Successive Mutations in a Nanobody against a DUF4123 Domain-Containing Protein

The target is a DUF4123 domain-containing protein from Ideonella sakaiensis, and the binder is a nanobody. Residues are numbered sequentially along each chain.

Target sequence: MRTQLWRDAAEASVYVVLDGAQNPTLLDVFFEHPDLGHECLMGGVLEPDMQEVAPYVVALPEEHPFTEWLLAQGWAQNWGVFAISPGDLGDVWRHLRRTFRVQSPEGEVLYFRFYDPRVLRAFLPTCDTGQLKEFFGPVRHFLCEDEAGQGALLYSLAEDGTLVTQAVAGKGA

Starting nanobody, the first baseline: QVQLVESGGGLVQPGRSLRLSCAASGYTSSIFEMAWYRQAPGKQRELVASILYNGITIYADSVKGRFTISRDNGKNTVYLQMNSLKPEDTAVYYCNVNAPTYWGQGTQVTVSS

A model of the two together, with the target as the first chain:
């Protein structure tokens, strides 16, 4: 799993989108690691109780106590989804925020919890090529735990825009 | 102003069934995802089940095969049919729409002999 996340480290960075509602200590962990780049997908100034449940994108360093904690404590817990992109945190954040915040025809903001592994695994196979191109944007790969929690799934787009799903080793392998 | 009205909770014996419902008002369009979460005393809130606008359902492992989520898009209402209830299912059950934003006040489900 580490090999798959950082295999292109010279050309791409690793990000993780974490569900604050599934990980109630997340804001405390950010406070303890002020060197971590992170952004809230809700954006703006939030009430404290909303901050605690919001989704966050984190630039994930390969060699870092946060990374060790996340992979040790968070695997198979539905905490989030990894993204691999040549874009910087700002580029990835702007894209993921647009993916998260869907506007209805009536102008209402609807939230798409793509960062829940259960949702991502169920949703991606239903997408056509246009939907996939829009979903991936500047992201080359998404990665999350498989349903059993022992392995991982790596998602990519083929040149023709179709979804490629690869089973890869998870944390325990 | 979005409001969520939950109903159907109560005290039941193990092995019995309950049906929860939650109506969301104040939306003019179909809600993308509707869900049920639960929180037992001293535990973290956990997803029980969710259902997307296109019918895709997601269940916690602990409830698969016993609970069924469904929705009525015309009424923006979500249902949770809970069969074969166990004491471990005792919790406050929360309706959620458009997470992380709108949560119901919760309805108590108690499974006790």
């Amino acid at each position: 799993m580490r090999t798959q996340l950082w295999r292109d480290a010279a050309e791409a960075s690793v990000y993780v989108v974490l569900d604050g509602a599934q990980n109630p200590t997340l804001l405390d962990v950010f406070f303890e690691h002020p060197d971590l780049g992170h952004e809230c997908l809700m954006g703006g100034v939030l009430e404290p109780d909303m901050q605690e449940v919001a989704p966050y994108v984190v630039a994930l360093p390969e060699e870092h106590p946060f990374t060790e904690w996340l992979l040790a404590q968070g695997w198979a817990q539905n905490w989030g989804v990894f993204a691999i992109s040549p874009g910087d945190l700002g580029d990835v954040w702007r894209h993921l925020r647009r993916t998260f915040r869907v506007q209805s025809p009536e102008g209402e903001v609807l939230y798409f919890r793509f960062y829940d592994p259960r949702v991502l695994r169920a949703f991606l196979p239903t997408c056509d090529t246009g939907q996939l191109k829009e979903f991936f944007g500047p992201v080359r790969h998404f990665l999350c735990e498989d349903e059993a929690g022992q392995g991982a799934l790596l998602y990519s787009l083929a040149e023709d825009g179709t979804l490629v799903t690869q089973a890869v080793a998870g944390k325990g392998a | 102003q979005v409001q969520l009205v939950e109903s159907g909770g109560g005290l039941v014996q193990p092995g019995r069934s309950l049906r929860l419902s939650c109506a969301a008002s104040g939306y003019t369009s179909s809600i993308f995802e509707m869900a049920w979460y639960r929180q037992a005393p001293g535990k973290q809130r956990e997803l029980v089940a969710s259902i997307l606008y296109n019918g895709i359902t997601i269940y916690a492992d602990s409830v698969k095969g016993r609970f069924t989520i469904s929705r009525d898009n015309g009424k923006n209402t979500v249902y949770l049919q809970m069969n074969s209830l166990k004491p471990e299912d005792t919790a406050v059950y929360y309706c959620n729409v458009n997470a992380p934003t709108y949560w119901g006040q919760g309805t108590q489900v108690t499974v006790s002999s």

All structures and binding effects described here are computed predictions, not measurements.

1. The first design combines two mutations, serine 30 to glutamate in CDR1 and threonine 101 to arginine in CDR3. In the baseline, Ser30 makes only slight contact with the target's Leu110, while Thr101 rests against the target's Tyr111. Entry note: this double variant is predicted to bind the target less tightly than the baseline, which therefore stays unchanged. The direct contacts hardly move. Glu30 still grazes Leu110, Arg101 still lies against Tyr111, and the neighbouring binder residue Ser29 gains a hydrogen bond to the target's Ser104. One possible reason is charge, since Glu30 brings a negative group to a region where the target already presents Glu106 and Glu108. The contacts do not show which mutation matters more.

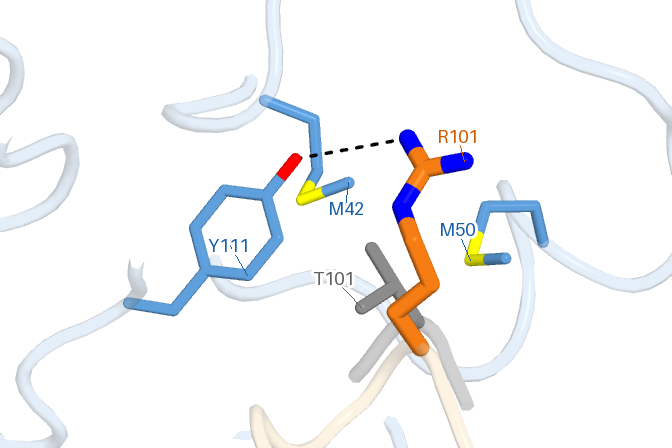
Close-up of threonine 101 to arginine, with the old side chain in gray, the new one in orange, and target residues Met42, Met50 and Tyr111 in blue. Each close-up shows one of several predicted models, with close polar atoms joined by dashes; the text goes by what most predictions agree on, which may be fewer bonds.

2. The second design carries phenylalanine 32 to isoleucine in CDR1 and proline 100 to leucine in CDR3. Phe32 packs against the target's Leu110 and Phe112. Pro100 sits among the target's Met42, Met50, Val53, Ala54, Phe100 and Tyr111. Relative to the baseline, the two mutations together may render the binder more potent at binding the target, according to the prediction, and both are carried forward. Ile32 keeps its two contacts and adds Val102, whereas Leu100 retains only Val53. Elsewhere, the binder's Ile56 reaches Phe123 and its Ala99 reaches Tyr111, while its Leu47 loses Arg118. Both new side chains remain nonpolar, which plausibly suits these greasy surroundings, but the shorter contact list of Leu100 leaves the gain partly unexplained.

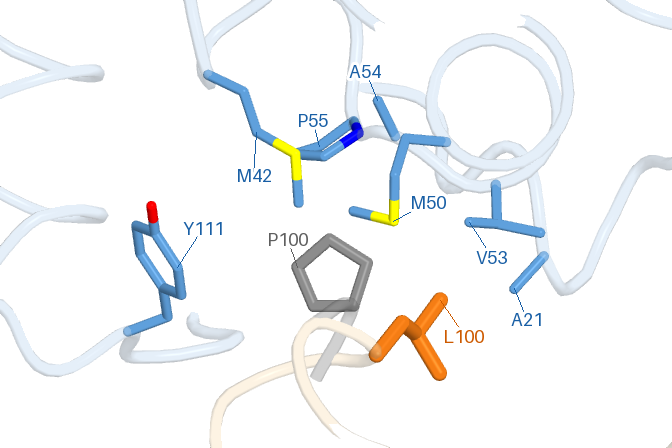
Close-up of proline 100 to leucine, with target residues including Met42, Met50, Val53 and Tyr111.

3. The third design pairs isoleucine 56 to methionine in CDR2 with threonine 101 to arginine, now on the new baseline. Ile56 packs on the target's Ala122 and Phe123, and Thr101 only brushes Met50 and Tyr111. Here is what the pair does to this binder, as modelled: it lowers affinity by a large margin, and the baseline is kept. The binder shifts on the target. Met56 holds Ala122 but loses Phe123, while the Arg101 side chain hydrogen-bonds to the backbone of Val109 and packs on Tyr111. The binder's Thr28 gives up its hydrogen bond to Glu108, and its Ile32 leaves Val102. The lost nonpolar contact with Phe123 may contribute, though the two mutations cannot be separated here.

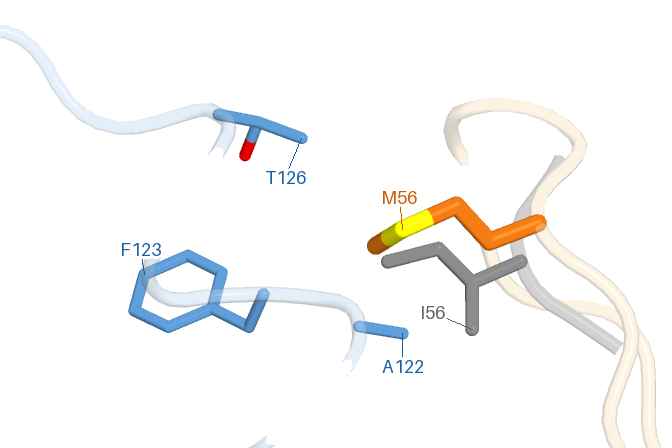
Close-up of isoleucine 56 to methionine, with target residues Ala122, Phe123 and Thr126.

4. The fourth design joins serine 30 to glutamate, isoleucine 56 to methionine and threonine 101 to arginine. The old residues are those already described: Ser30 grazes Leu110, Ile56 packs on Ala122 and Phe123, and Thr101 lightly touches Met50 and Tyr111. Entry note: the triple variant is predicted to bind the target far less tightly than the baseline, which remains in place. The model finds no reliable placement for the binder, so no new contacts can be described. The added Glu30 may again suffer from the nearby acidic residues of the target, but the other two mutations already give a large predicted loss without it.

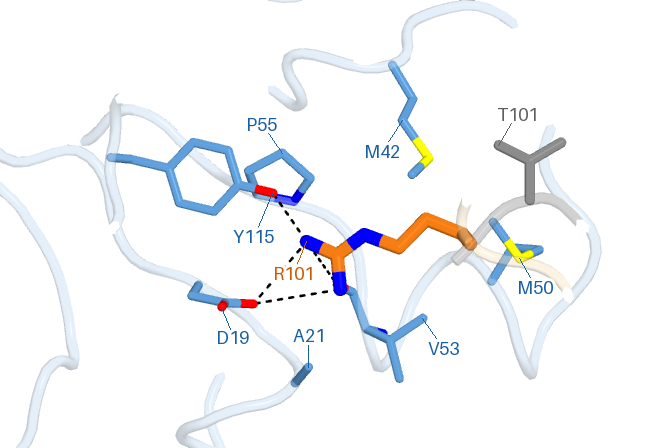
Close-up of threonine 101 to arginine, with target residues including Met42, Met50, Val53 and Tyr115.

5. The fifth design changes two CDR2 residues, tyrosine 53 to tryptophan and isoleucine 56 to methionine. Tyr53 has no steady contact with the target, and Ile56 packs on Ala122 and Phe123. Relative to the baseline, this pair may render the binder less potent at binding the target, again by prediction, and neither mutation is kept. Trp53 now packs on the target's Phe112 and Phe123, but Met56 retains only Ala122 and the binder shifts. New contacts appear from the binder's Gln44 to Glu52, from the backbone of its Tyr59 to Arg118, and from its Leu100 to Met42. In exchange, Thr28 loses Glu108, Ile32 loses Val102, and Asn98 loses the backbone of Val109. The aromatic contacts of Trp53 apparently do not make up for these losses.

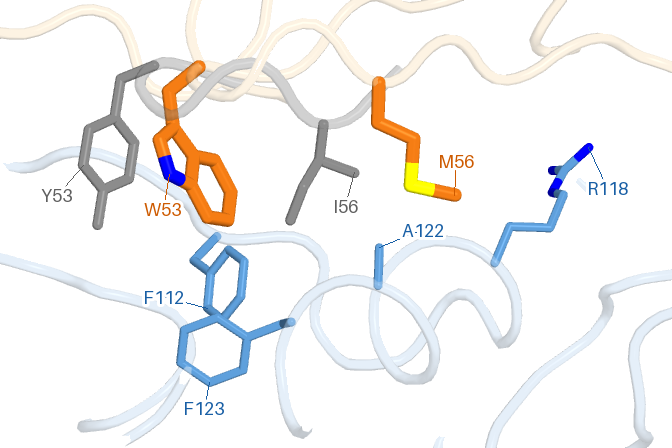
Close-up of isoleucine 56 to methionine and tyrosine 53 to tryptophan, with target residues Phe112, Arg118, Ala122 and Phe123.

6. The sixth design combines leucine 52 to phenylalanine in CDR2 with isoleucine 56 to methionine and threonine 101 to arginine. Leu52 packs on the target's Phe112, Ile56 on Ala122 and Phe123, and Thr101 makes its slight contact with Met50 and Tyr111. Here is what the three mutations do to this binder, by computation: they raise affinity, and all three enter the baseline. Phe52 keeps Phe112 and adds Val119, Met56 now holds both Ala122 and Phe123, and Arg101 only skims Val109 and Tyr111. The third design had the same Met56 and Arg101 without Phe52, so the comparison isolates phenylalanine 52 as the change that reverses the predicted outcome in this setting. Its larger aromatic side chain probably fills the nonpolar surface better.

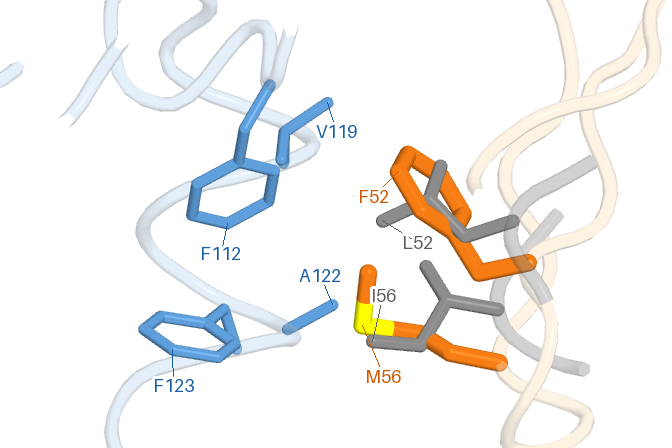
Close-up of isoleucine 56 to methionine and leucine 52 to phenylalanine, with target residues Phe112, Val119, Ala122 and Phe123.

7. The seventh design mutates tyrosine 59 to tryptophan, at the end of CDR2, and alanine 99 to glutamine in CDR3. Tyr59 barely meets the target's Arg118, while Ala99 packs on Tyr111 and Arg113. Entry note: this variant is expected to bind the target far less tightly than the baseline, which is retained. Trp59 makes the same faint contact as Tyr59, but Gln99 keeps Arg113 and loses Tyr111. The longer, polar glutamine may fit poorly where a small nonpolar residue sat, although a contribution from Trp59 cannot be excluded.

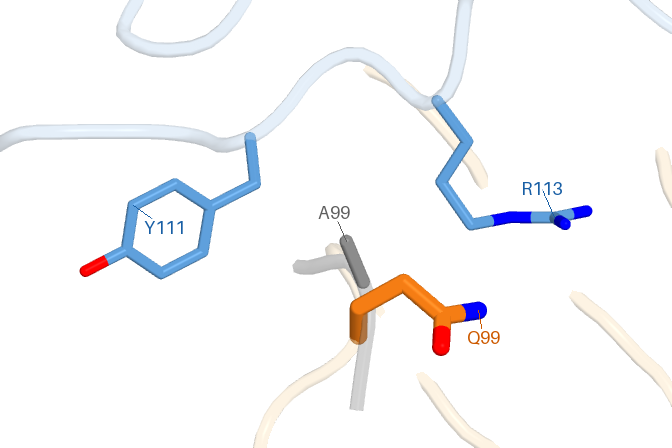
Close-up of alanine 99 to glutamine, with target residues Tyr111 and Arg113.

8. The eighth design alters two adjacent CDR3 residues, alanine 99 to glycine and leucine 100 to glutamine. Ala99 packs on the target's Tyr111 and Arg113, and Leu100 on its Val53. Relative to the baseline, the pair may render the binder much less potent at binding the target, in the model's estimate, and the baseline stands. No dependable arrangement of the complex emerges, so the new contacts are unknown. Both mutations remove nonpolar surface from the loop, which is a plausible cause, but the design does not divide the effect between them.

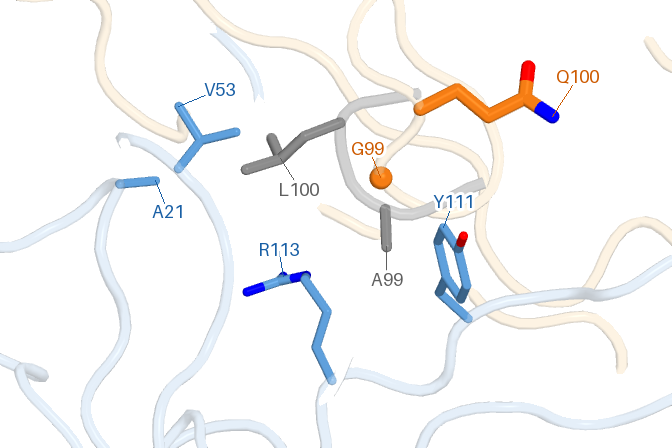
Close-up of leucine 100 to glutamine and alanine 99 to glycine, laid onto the earlier design's pose, with target residues including Val53, Tyr111 and Arg113.

9. The ninth design makes three nonpolar exchanges: isoleucine 32 to methionine in CDR1, and phenylalanine 52 to isoleucine and isoleucine 58 to phenylalanine in CDR2. Ile32 packs on the target's Val102 and Leu110, Phe52 on Phe112 and Val119, and Ile58 on Arg118. Here is what the trio does to this binder, as predicted: it lowers affinity strongly, and none of it is carried forward. The model cannot place the binder with confidence. Losing the aromatic ring at position 52 may be part of the cause, in line with the sixth design, but three simultaneous changes allow no firm assignment.

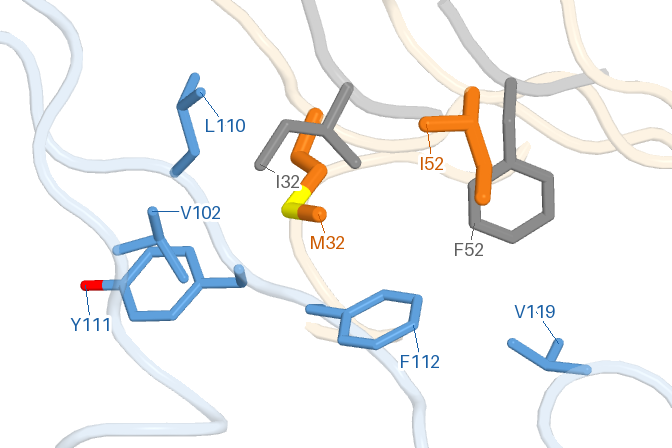
Close-up of isoleucine 32 to methionine and phenylalanine 52 to isoleucine, with target residues including Val102, Leu110, Phe112 and Val119.

10. The tenth design carries threonine 28 to asparagine in CDR1 and alanine 99 to tryptophan in CDR3. Thr28 lies at the edge of the contact with the target's Glu106, and Ala99 packs on Tyr111 and Arg113. Entry note: the double variant is predicted to bind the target far less tightly than the baseline, which is unchanged. Again the computed complex is too uncertain to yield contacts. Tryptophan is much larger than alanine and may be too bulky for this position, though the effect of Asn28 is not separated from it.

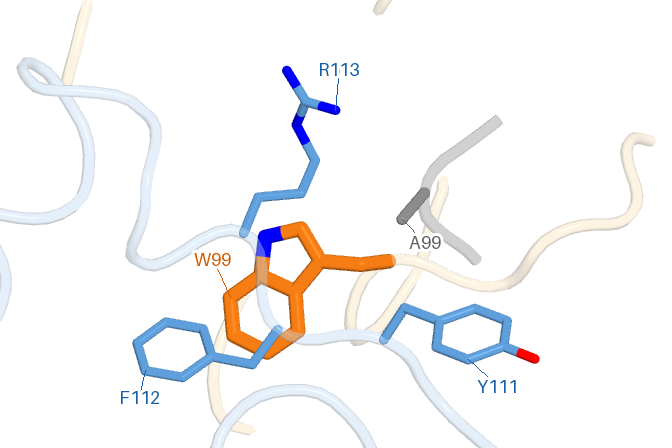
Close-up of alanine 99 to tryptophan, with target residues Tyr111, Phe112 and Arg113.

11. The eleventh design joins serine 30 to valine in CDR1 with isoleucine 58 to tryptophan in CDR2. Ser30 makes its slight contact with Leu110, and Ile58 packs on the target's Arg118. Relative to the baseline, these mutations may render the binder far less potent at binding the target, according to the model, and both are dropped. No trustworthy pose is obtained. The size of Trp58 is one possible reason, because it replaces a much smaller side chain, but Val30 could also contribute.

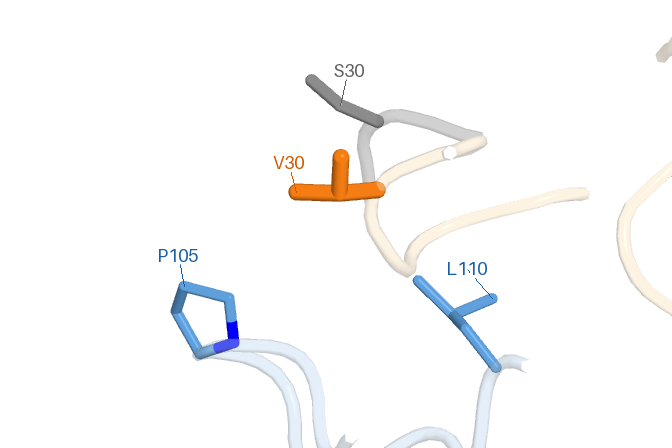
Close-up of serine 30 to valine, laid onto the earlier design's pose, with target residues Pro105 and Leu110.

12. The twelfth design pairs isoleucine 58 to methionine with alanine 99 to glycine. As before, Ile58 packs on Arg118, and Ala99 on Tyr111 and Arg113. Here is what the pair does to this binder, in the prediction: it lowers affinity by a wide margin, so the baseline persists. The modelled binding position is unreliable and shows no usable contacts. Methionine is longer and more flexible than isoleucine, which may suit position 58 poorly, yet the loss of the alanine side chain at position 99 is an equally reasonable suspect.

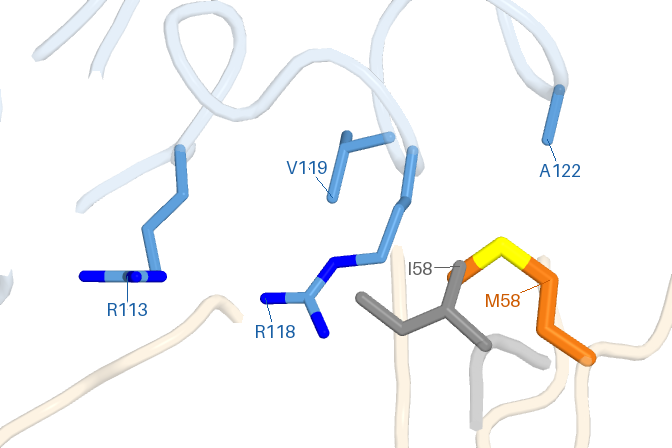
Close-up of isoleucine 58 to methionine, with target residues Arg113, Arg118, Val119 and Ala122.

13. The thirteenth design replaces methionine 56 with arginine in CDR2 and arginine 101 with serine in CDR3. Met56 packs on the target's Ala122 and Phe123, while Arg101 only lightly touches Val109 and Tyr111. Entry note: this variant is computed to bind the target far less tightly than the baseline, which stays as it is. The binder's placement is left unresolved. A charged side chain at position 56 would face a nonpolar patch, a likely handicap, but the design does not test it apart from Ser101.

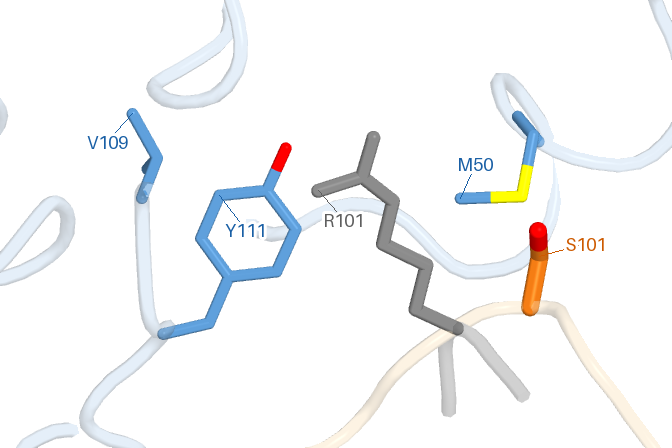
Close-up of arginine 101 to serine, laid onto the earlier design's pose, with target residues Met50, Val109 and Tyr111.

14. The fourteenth design changes serine 29 to glycine in CDR1 and leucine 100 to asparagine in CDR3. Ser29 hydrogen-bonds to the target's Glu108, and Leu100 packs on Val53. Relative to the baseline, the pair may render the binder less potent at binding the target, by prediction, and it is not adopted. Gly29 barely reaches Glu106 and Glu108, while Asn100 still packs on Val53. The binder's Leu47 gains Arg118 and its Asn98 packs on Tyr111, but its Asp61 comes close to Glu147, which has the same charge. Glycine has no side chain with which to replace the hydrogen bond of Ser29, and this may account for part of the loss.

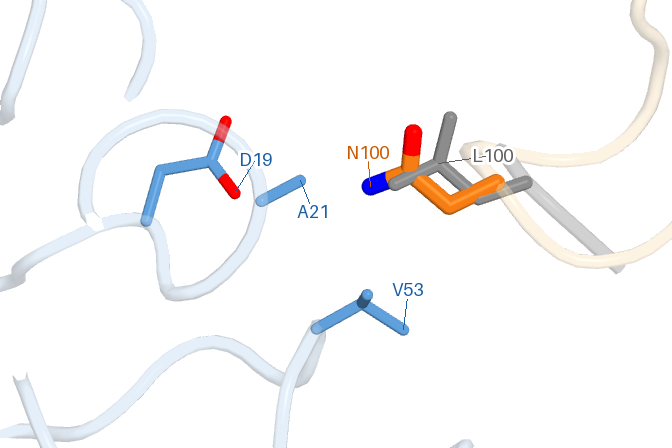
Close-up of leucine 100 to asparagine, with target residues Asp19, Ala21 and Val53.

15. The fifteenth design combines tyrosine 53 to tryptophan with isoleucine 58 to valine, both in CDR2. Tyr53 has no steady partner on the target, and Ile58 packs on Arg118. Here is what the two mutations do to this binder, as modelled: they raise affinity by a large margin, and both join the baseline. Trp53 packs on the target's Phe112 and Phe123, and Val58 on Arg118 and Val119. The binder's Ile32 gains Phe112 and its Leu100 gains Met42 and Tyr111, although Asn98 loses its hydrogen bonds to the backbone of Val109 and Tyr111. The broader nonpolar contact probably outweighs that loss, but the shares of Trp53 and Val58 remain unseparated.

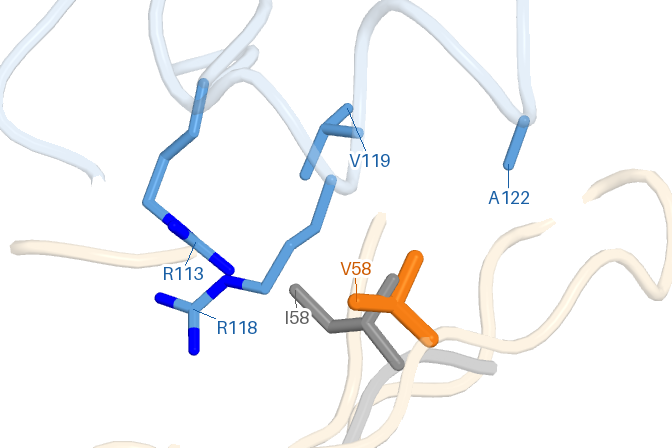
Close-up of isoleucine 58 to valine, with target residues Arg113, Arg118, Val119 and Ala122.

The fifteenth design is the overall best, with predicted binding far tighter than that of the starting nanobody. It differs from the start by Ile32, Phe52, Trp53, Met56, Val58, Leu100 and Arg101.

Final nanobody sequence: QVQLVESGGGLVQPGRSLRLSCAASGYTSSIIEMAWYRQAPGKQRELVASIFWNGMTVYADSVKGRFTISRDNGKNTVYLQMNSLKPEDTAVYYCNVNALRYWGQGTQVTVSS

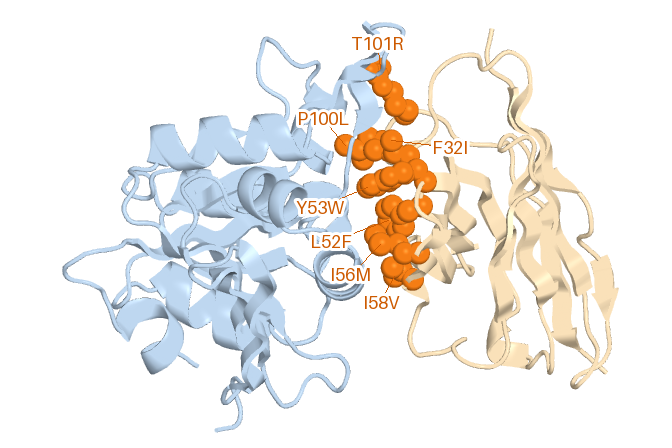
The whole final complex, with the target in pale blue, the binder in pale orange, and the side chains that differ from the start shown as orange spheres.

For this target, the predictions favor a binder whose CDR2 presents a nonpolar, partly aromatic surface to Phe112, Val119, Ala122 and Phe123. Phenylalanine at position 52 has the clearest support. Tryptophan 53 appears in the best design but also in a weaker one, so its value seems to depend on its neighbours. Methionine 56 likewise succeeds only alongside Phe52, and arginine there is best avoided. At position 58, the compact, branched valine is favored, whereas phenylalanine, tryptophan and methionine all occur in designs with large predicted losses.

In CDR3, the predictions favor a small alanine at position 99, since glycine, glutamine and tryptophan each accompany large losses, and a nonpolar leucine at position 100 rather than glutamine or asparagine. Arginine 101 forms a salt bridge with the target's Glu108 in the final model, but it too is favored only together with Phe52. In CDR1, isoleucine suits position 32, and small hydroxyl residues suit positions 29 and 30, where they hydrogen-bond to the target's acidic Glu106 and, from Ser29, also to Glu108. Glutamate at position 30 is best avoided. Glu33 and Lys64, never mutated here, complete the interface through salt bridges with the target's Arg113 and Glu147. Most of these mutations were tested in combination, so except for Phe52 the lessons for single positions remain tentative.